# Designing a minibinder for a Bacteroidota HPt domain-containing protein

Target sequence: MDDKNNLIDLTYLNEISDGSNELIHDLIHLFFVQIPEYQAALNDLHDKKDWFNLGRMAHKAKAAILMVGMQELAQELKKLEENAKEEKNIHEYKEIIVKFVRDSNAAIKELQEIKNKL

Starting binder sequence: GMTEEEIDALVAKLAEIERDIEAKIARRIEDYENAPDKGTPEAIAKLEEGIENDYDVMGWAMESQTKDSLRKAGYTEAQVQAILRILFN

Computed backbone of the complex, before any changes:
Amino acid sequence: MDDKNNLIDLTYLNEISDGSNELIHDLIHLFFVQIPEYQAALNDLHDKKDWFNLGRMAHKAKAAILMVGMQELAQELKKLEENAKEEKNIHEYKEIIVKFVRDSNAAIKELQEIKNKL
Amino acid sequence: GMTEEEIDALVAKLAEIERDIEAKIARRIEDYENAPDKGTPEAIAKLEEGIENDYDVMGWAMESQTKDSLRKAGYTEAQVQAILRILFN
């Protein structure tokens, strides 16, 4: 199985929607709108060394990622959030941000394919 | 600004998100109460992490929905951010 086809898990989304296609469409729409903003904000805040706001943005990104079942990425974003709060392990932040951008872009593509079939 | 109809629609969407995620939390608690490993540190940690994640998703969904609705209603980005700070601190 191609790794690109295994990034998202819609179990959580399906469960909270209770079979409502309208809620699923709404939450997927919100994901499409918010993720590019998180990508830009994480990179900008990292460039500015604004660790406090970087951690707050990582928290928001983590929540969106949890909704689409990307548990490994959510764990990395949790590390970023917690470490940025205490300004620990700063040299690791960029790697997590790069992984977030790559994997969330792939998630958007997978969700677009799923939305087209709904 | 938002009309009364637009406000009512937003409130309805937020209520749906809250109700559905609170139902998920309730099911998670019920599953814990019926689990053979109830009371163990591992089972308690799993329950607490799950509930924390559920609230994180709820907060994200409610804030994101409010932001989207305010933008569609024509508020400026500065106005949207000010309103979100009041509502979601």

Every structure and binding effect described here is a computational prediction rather than a measurement.

## Step 1

Problem: Do Val57Ala, Asp68Glu and Arg71Glu together make the starting design a better binder?

Solution: No, a far worse one is predicted. In the starting design, binder Val57 rests against target Tyr12, Leu66 and Met67, Asp68 hydrogen-bonds to target His29, and Arg71 pairs with target Glu37. The variant cannot be placed reliably on the target. Lost packing and charge repulsion are plausible causes, but neither is isolated. The starting design remains the reference, the best so far.

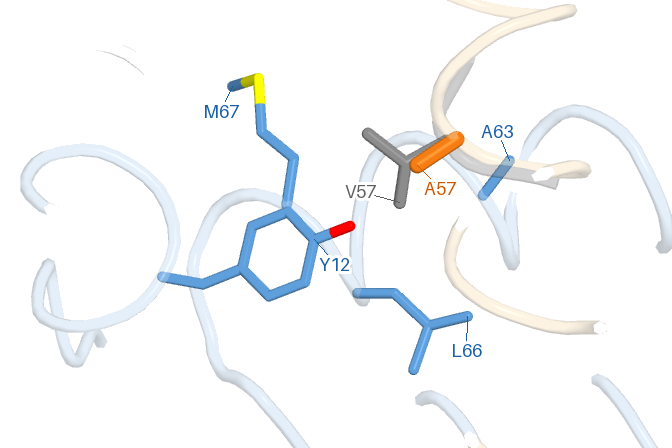
Val57Ala, overlaid on the earlier pose, with the old side chain gray, the new one orange, and target Tyr12, Ala63, Leu66 and Met67 blue. Only one of the repeated predictions is pictured each time, with dashes for its possible hydrogen bonds; the discussion ignores those that don't recur across predictions.

## Step 2

Problem: Would the Glu16Arg variant bind better or worse than the reference?

Solution: Better, according to the prediction. Binder position 16, in the first helix, keeps its contact with target Leu23 and gains a hydrogen bond to target Ser20. Binder Gln65 also settles against target Leu30. Arginine's long reach and positive charge may suit this acidic stretch of the target. This variant becomes the reference.

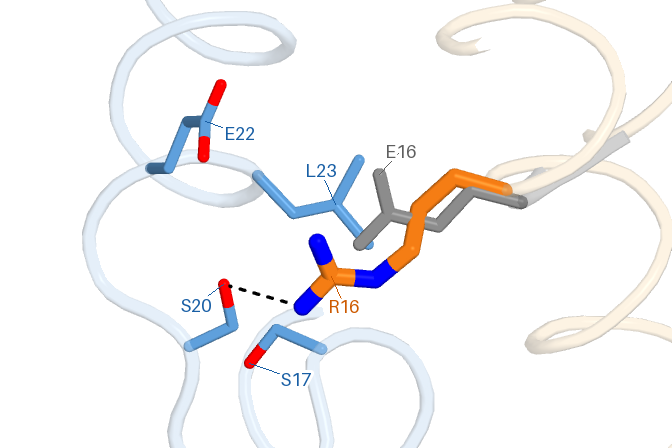
Glu16Arg beside target Ser17, Ser20, Glu22 and Leu23.

## Step 3

Problem: How does Asp68Tyr affect binding strength?

Solution: Predicted strength is essentially unaffected. In the binder's second helix, Asp68 hydrogen-bonds to target His29 and touches Leu30, whereas tyrosine simply lies against His29. Ring packing may compensate for the lost contacts. The reference keeps Asp68.

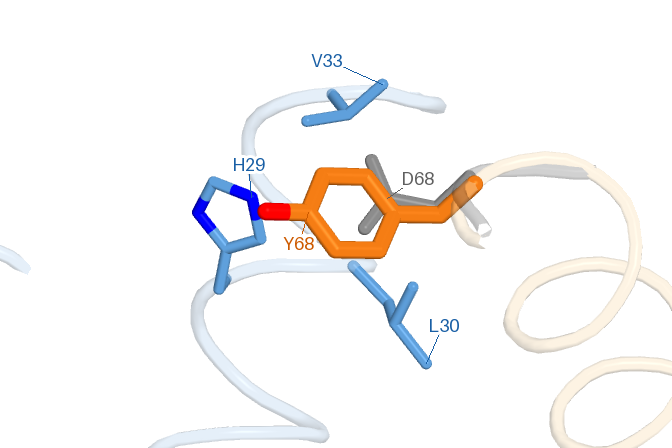
Asp68Tyr beside target His29, Leu30 and Val33.

## Step 4

Problem: What is the binding outcome of Ile17Leu, Asp54Arg and Arg71Ala?

Solution: A large predicted reduction, so none is kept. In the reference, binder Ile17 only grazes target Leu23, Asp54 hydrogen-bonds to and rests against target Tyr12, and Arg71 forms a salt bridge with target Glu37. Alanine cannot make that bridge, and arginine may fit poorly beside Tyr12, but no dependable bound arrangement emerges to show which matters.

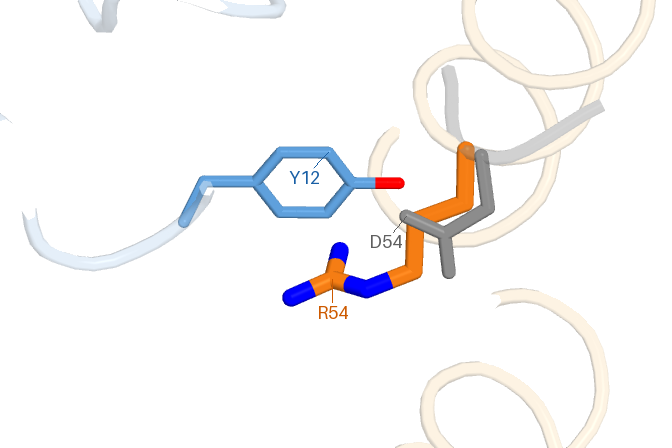
Asp54Arg beside target Tyr12.

## Step 5

Problem: Do Trp60Ala, Lys67Ser and Lys72Leu make a better binder?

Solution: No, the modelled binding is much worse, and the reference stands. Binder Trp60 nestles among target Leu30, Phe31, Gln34, Tyr38, Ala63, Ala64 and Met67, hydrogen-bonding to Tyr38. Binder Lys67 hydrogen-bonds to target Gln34, while Lys72 hardly reaches target His29. The variant's placement is uncertain. Emptying the largely hydrophobic pocket is a likely cause, though the other substitutions may contribute.

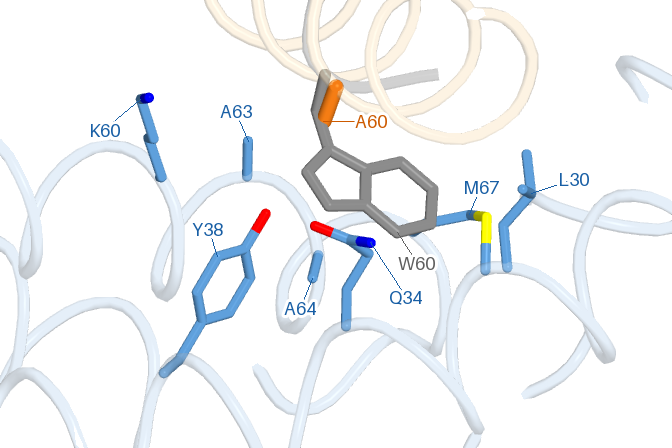
Trp60Ala, overlaid on the earlier pose, among target Leu30, Gln34, Tyr38, Lys60, Ala63, Ala64 and Met67.

## Step 6

Problem: Would a variant with Glu4Asp, Arg16Glu and Ile21Val bind better or worse than the reference?

Solution: Far worse, as computed, so it is dropped. Binder position 4 has no lasting target contact either way. Glu16 gives up the hydrogen bond to target Ser20, the smaller Val21 still touches target Ile16, and binder Asp20 loses contact with target Leu23. Reversing step 2 may contribute, but these modest changes do not clearly explain so large a loss.

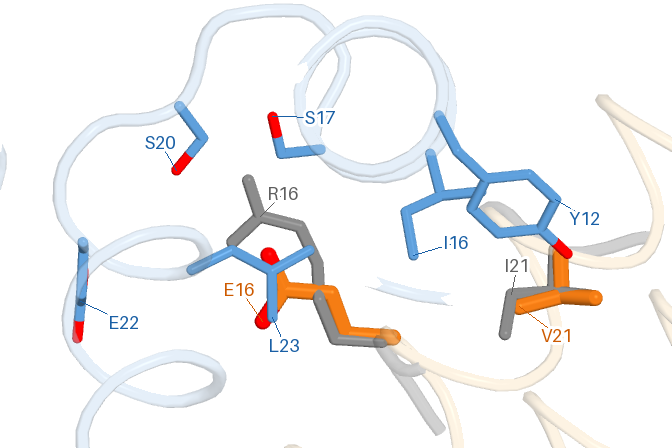
Arg16Glu and Ile21Val with target Tyr12, Ile16, Ser17, Ser20, Glu22 and Leu23.

## Step 7

Problem: What impact does Trp60Phe have on binding strength?

Solution: Computed strength stays about the same. Phenylalanine retains most of the pocket contacts, losing target Leu30, Phe31 and the hydrogen bond to Tyr38. Elsewhere, binder Val57 gains target Leu66, while binder Lys13, Asp20 and Gln65 lose contacts. An aromatic ring appears sufficient here without the hydrogen bond. The reference keeps Trp60.

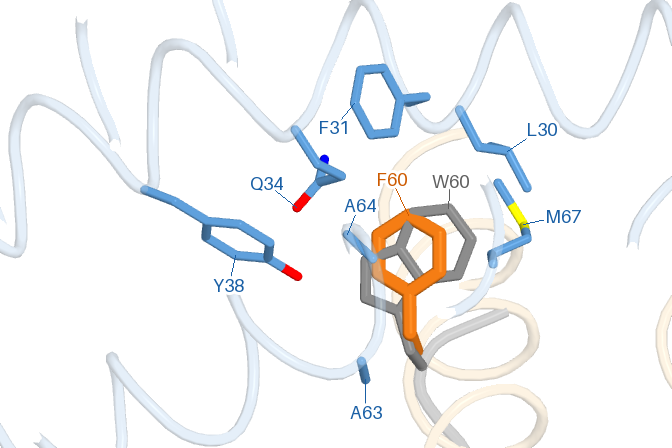
Trp60Phe among target Leu30, Phe31, Gln34, Tyr38, Ala63, Ala64 and Met67.

## Step 8

Problem: What is the binding outcome of Asp68Ser?

Solution: A predicted reduction. Serine loses the hydrogen bond to target His29 and only brushes Leu30, and binder Asp20 and Gln65 lose their packing too. Serine is probably too short to engage this patch as aspartate or tyrosine does. The reference is unchanged.

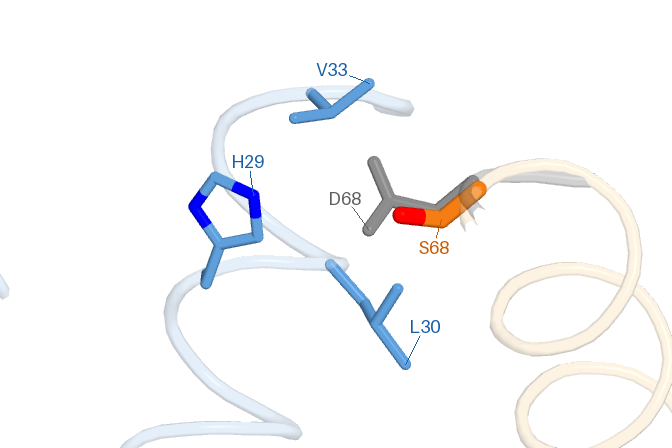
Asp68Ser beside target His29, Leu30 and Val33.

## Step 9

Problem: Does Val57Leu make this a better binder?

Solution: No, it is predicted to be far worse. Leucine touches target Tyr12 and Met67 just as valine does, but neighbouring binder Asp56 loses its salt bridge to target Lys62. The longer side chain may nudge the helix out of a snug fit, although the contacts alone do not establish this. Val57 stays.

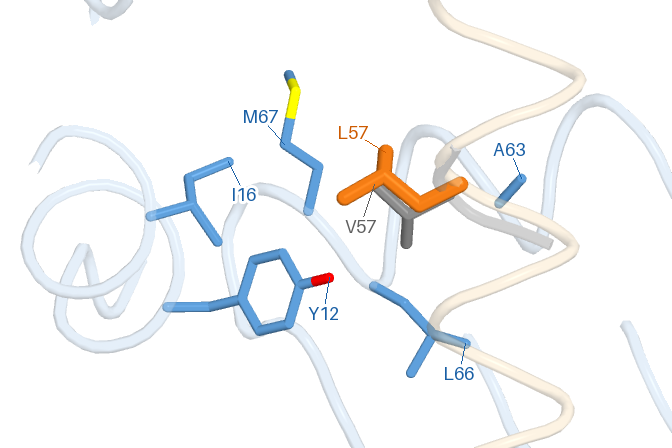
Val57Leu among target Tyr12, Ile16, Ala63, Leu66 and Met67.

## Step 10

Problem: Would the Asp68Pro variant bind better or worse than the reference?

Solution: Much worse binding is expected, and the substitution is discarded. Aspartate engages target His29 and Leu30, whereas the proline variant yields no trustworthy complex. Proline lacks the backbone hydrogen that helical bonding needs, so it probably distorts the binder's second helix.

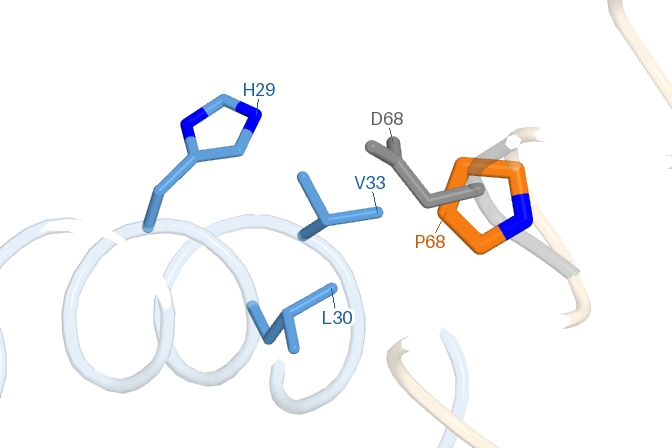
Asp68Pro beside target His29, Leu30 and Val33.

## Step 11

Problem: How does Arg71Asn affect binding strength?

Solution: Predicted strength decreases. The salt bridge to target Glu37 disappears, and the shorter, neutral asparagine finds no stable partner. Binder Lys67 also loses its hydrogen bond to target Gln34. This position seems to need reach and positive charge, and Arg71 stays.

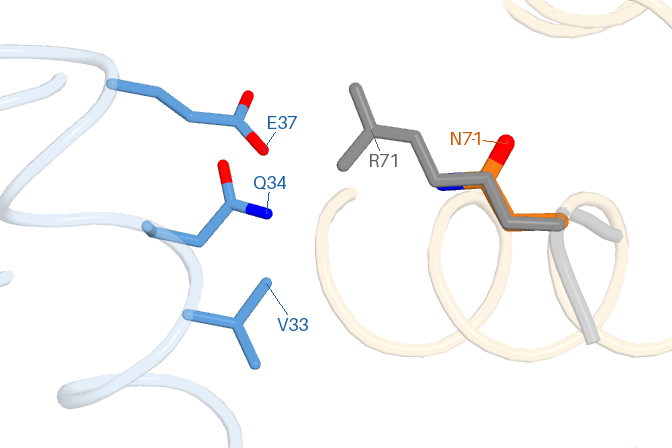
Arg71Asn with target Val33, Gln34 and Glu37.

## Step 12

Problem: What is the binding outcome of Trp60Ile?

Solution: A large reduction in modelled binding. Tryptophan fills the pocket around target Tyr38 and Met67, but with isoleucine the binder has no convincing placement. Since phenylalanine is tolerated, hydrophobicity alone seems insufficient: the pocket probably needs a broad, flat ring. Trp60 stays.

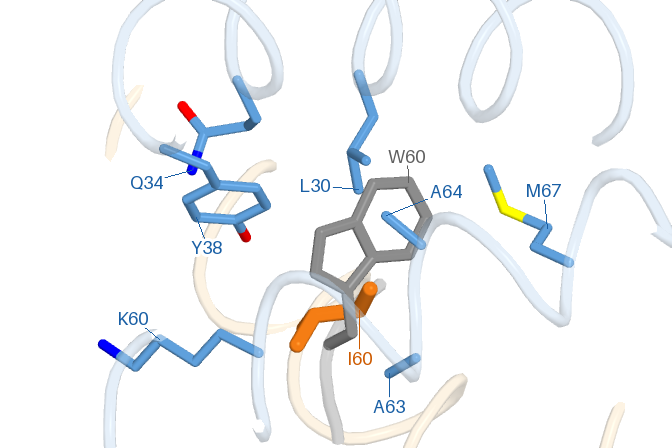
Trp60Ile among target Leu30, Gln34, Tyr38, Lys60, Ala63, Ala64 and Met67.

## Step 13

Problem: Does Gln65Glu make this a better binder?

Solution: No, a far worse one, by prediction. Glutamine rests against target Leu30, which glutamate scarcely reaches. The two are similar in size, so the new negative charge is the likelier cause, perhaps through repulsion from nearby target Asp26. The reference keeps Gln65.

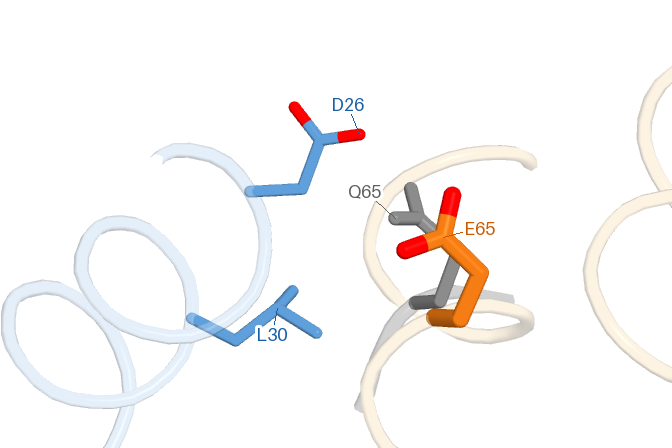
Gln65Glu beside target Asp26 and Leu30.

## Step 14

Problem: Would a variant with Glu22Met, Ala23Lys and Asp68Tyr bind better or worse than the reference?

Solution: Far better, as predicted, and all three substitutions enter the reference. Binder Lys23 forms a salt bridge with target Asp18, where alanine has no partner. Binder position 22 makes no steady target contact before or after. Tyr68 trades aspartate's contacts for packing against target His29, and binder Gln65 loses target Leu30. Because Asp68Tyr alone is neutral in step 3, the new bridge is an appealing explanation, but Met22 or a combined effect cannot be excluded.

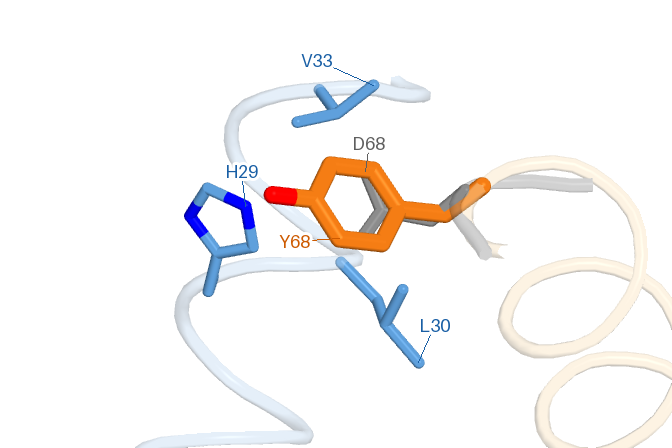
Asp68Tyr with target His29, Leu30 and Val33.

## Step 15

Problem: What impact does Asp20Asn have on binding strength?

Solution: Computed strength increases, making this the new reference. Binder Asp20 lies against target Leu23, while asparagine instead contacts target Ile16 and hydrogen-bonds to its backbone. The amide can donate a hydrogen bond, which charged aspartate cannot, and removing a negative charge near target Asp18 may also help. Binder Arg16 and Tyr68 pick up target Leu23 and Leu30 respectively, while binder Lys24 loses target Ile16.

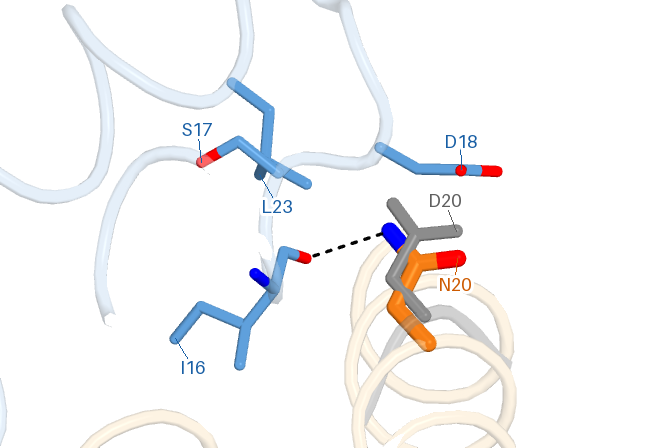
Asp20Asn beside target Ile16, Ser17, Asp18 and Leu23.

## Step 16

Problem: What is the binding outcome of Arg16Glu, Thr40Ser and Tyr68Asp?

Solution: No meaningful shift is predicted, so the reference stands. Binder Glu16 loses the hydrogen bond to target Ser20, Asp68 regains one to target His29, and loop position 40 stays out of steady contact. Binder Asp56 also loses a hydrogen bond to target His59. The effects may cancel, or Arg16 may matter less in this background.

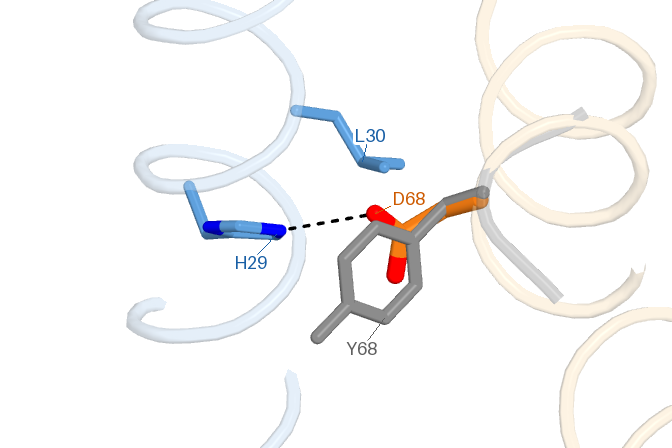
Tyr68Asp beside target His29 and Leu30.

## What this target wants from a binder

The best design comes from step 15. It carries Glu16Arg, Asp20Asn, Glu22Met, Ala23Lys and Asp68Tyr, and is predicted to bind far better than the starting design.

Final binder sequence: GMTEEEIDALVAKLARIERNIMKKIARRIEDYENAPDKGTPEAIAKLEEGIENDYDVMGWAMESQTKYSLRKAGYTEAQVQAILRILFN

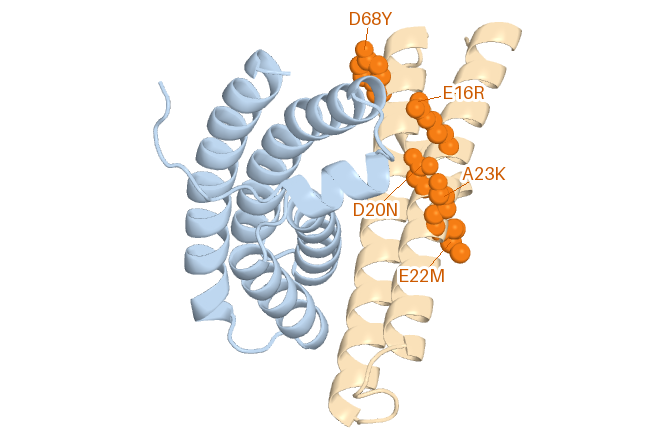
The final complex, with the target pale blue, the binder pale orange, and side chains that differ from the start as orange spheres.

On the binder's second helix, the predictions favor an aromatic ring at position 60, tryptophan or phenylalanine, in the pocket around target Tyr38. They also favor compact valine at 57, neutral glutamine at 65, and arginine at 71 opposite target Glu37. Position 68 accepts aspartate or tyrosine, both of which reach target His29. Binder Asp54, Asp56, Glu63 and Lys67 add polar contacts, though none is tested alone.

On the first helix, the predictions favor positive charges and hydrogen-bond donors facing the target's acidic surface. Binder Arg16 and Asn20 each help as single substitutions, while Lys23, paired with target Asp18, is supported only as part of a group. Binder Lys13 bridges to target Asp26, Lys24 and Arg27 bridge to target Glu15, and Ile21 rests against target Ile16.

The binder choices to avoid, by these predictions, are isoleucine at 60, leucine at 57, glutamate at 65, serine or proline at 68, and asparagine at 71.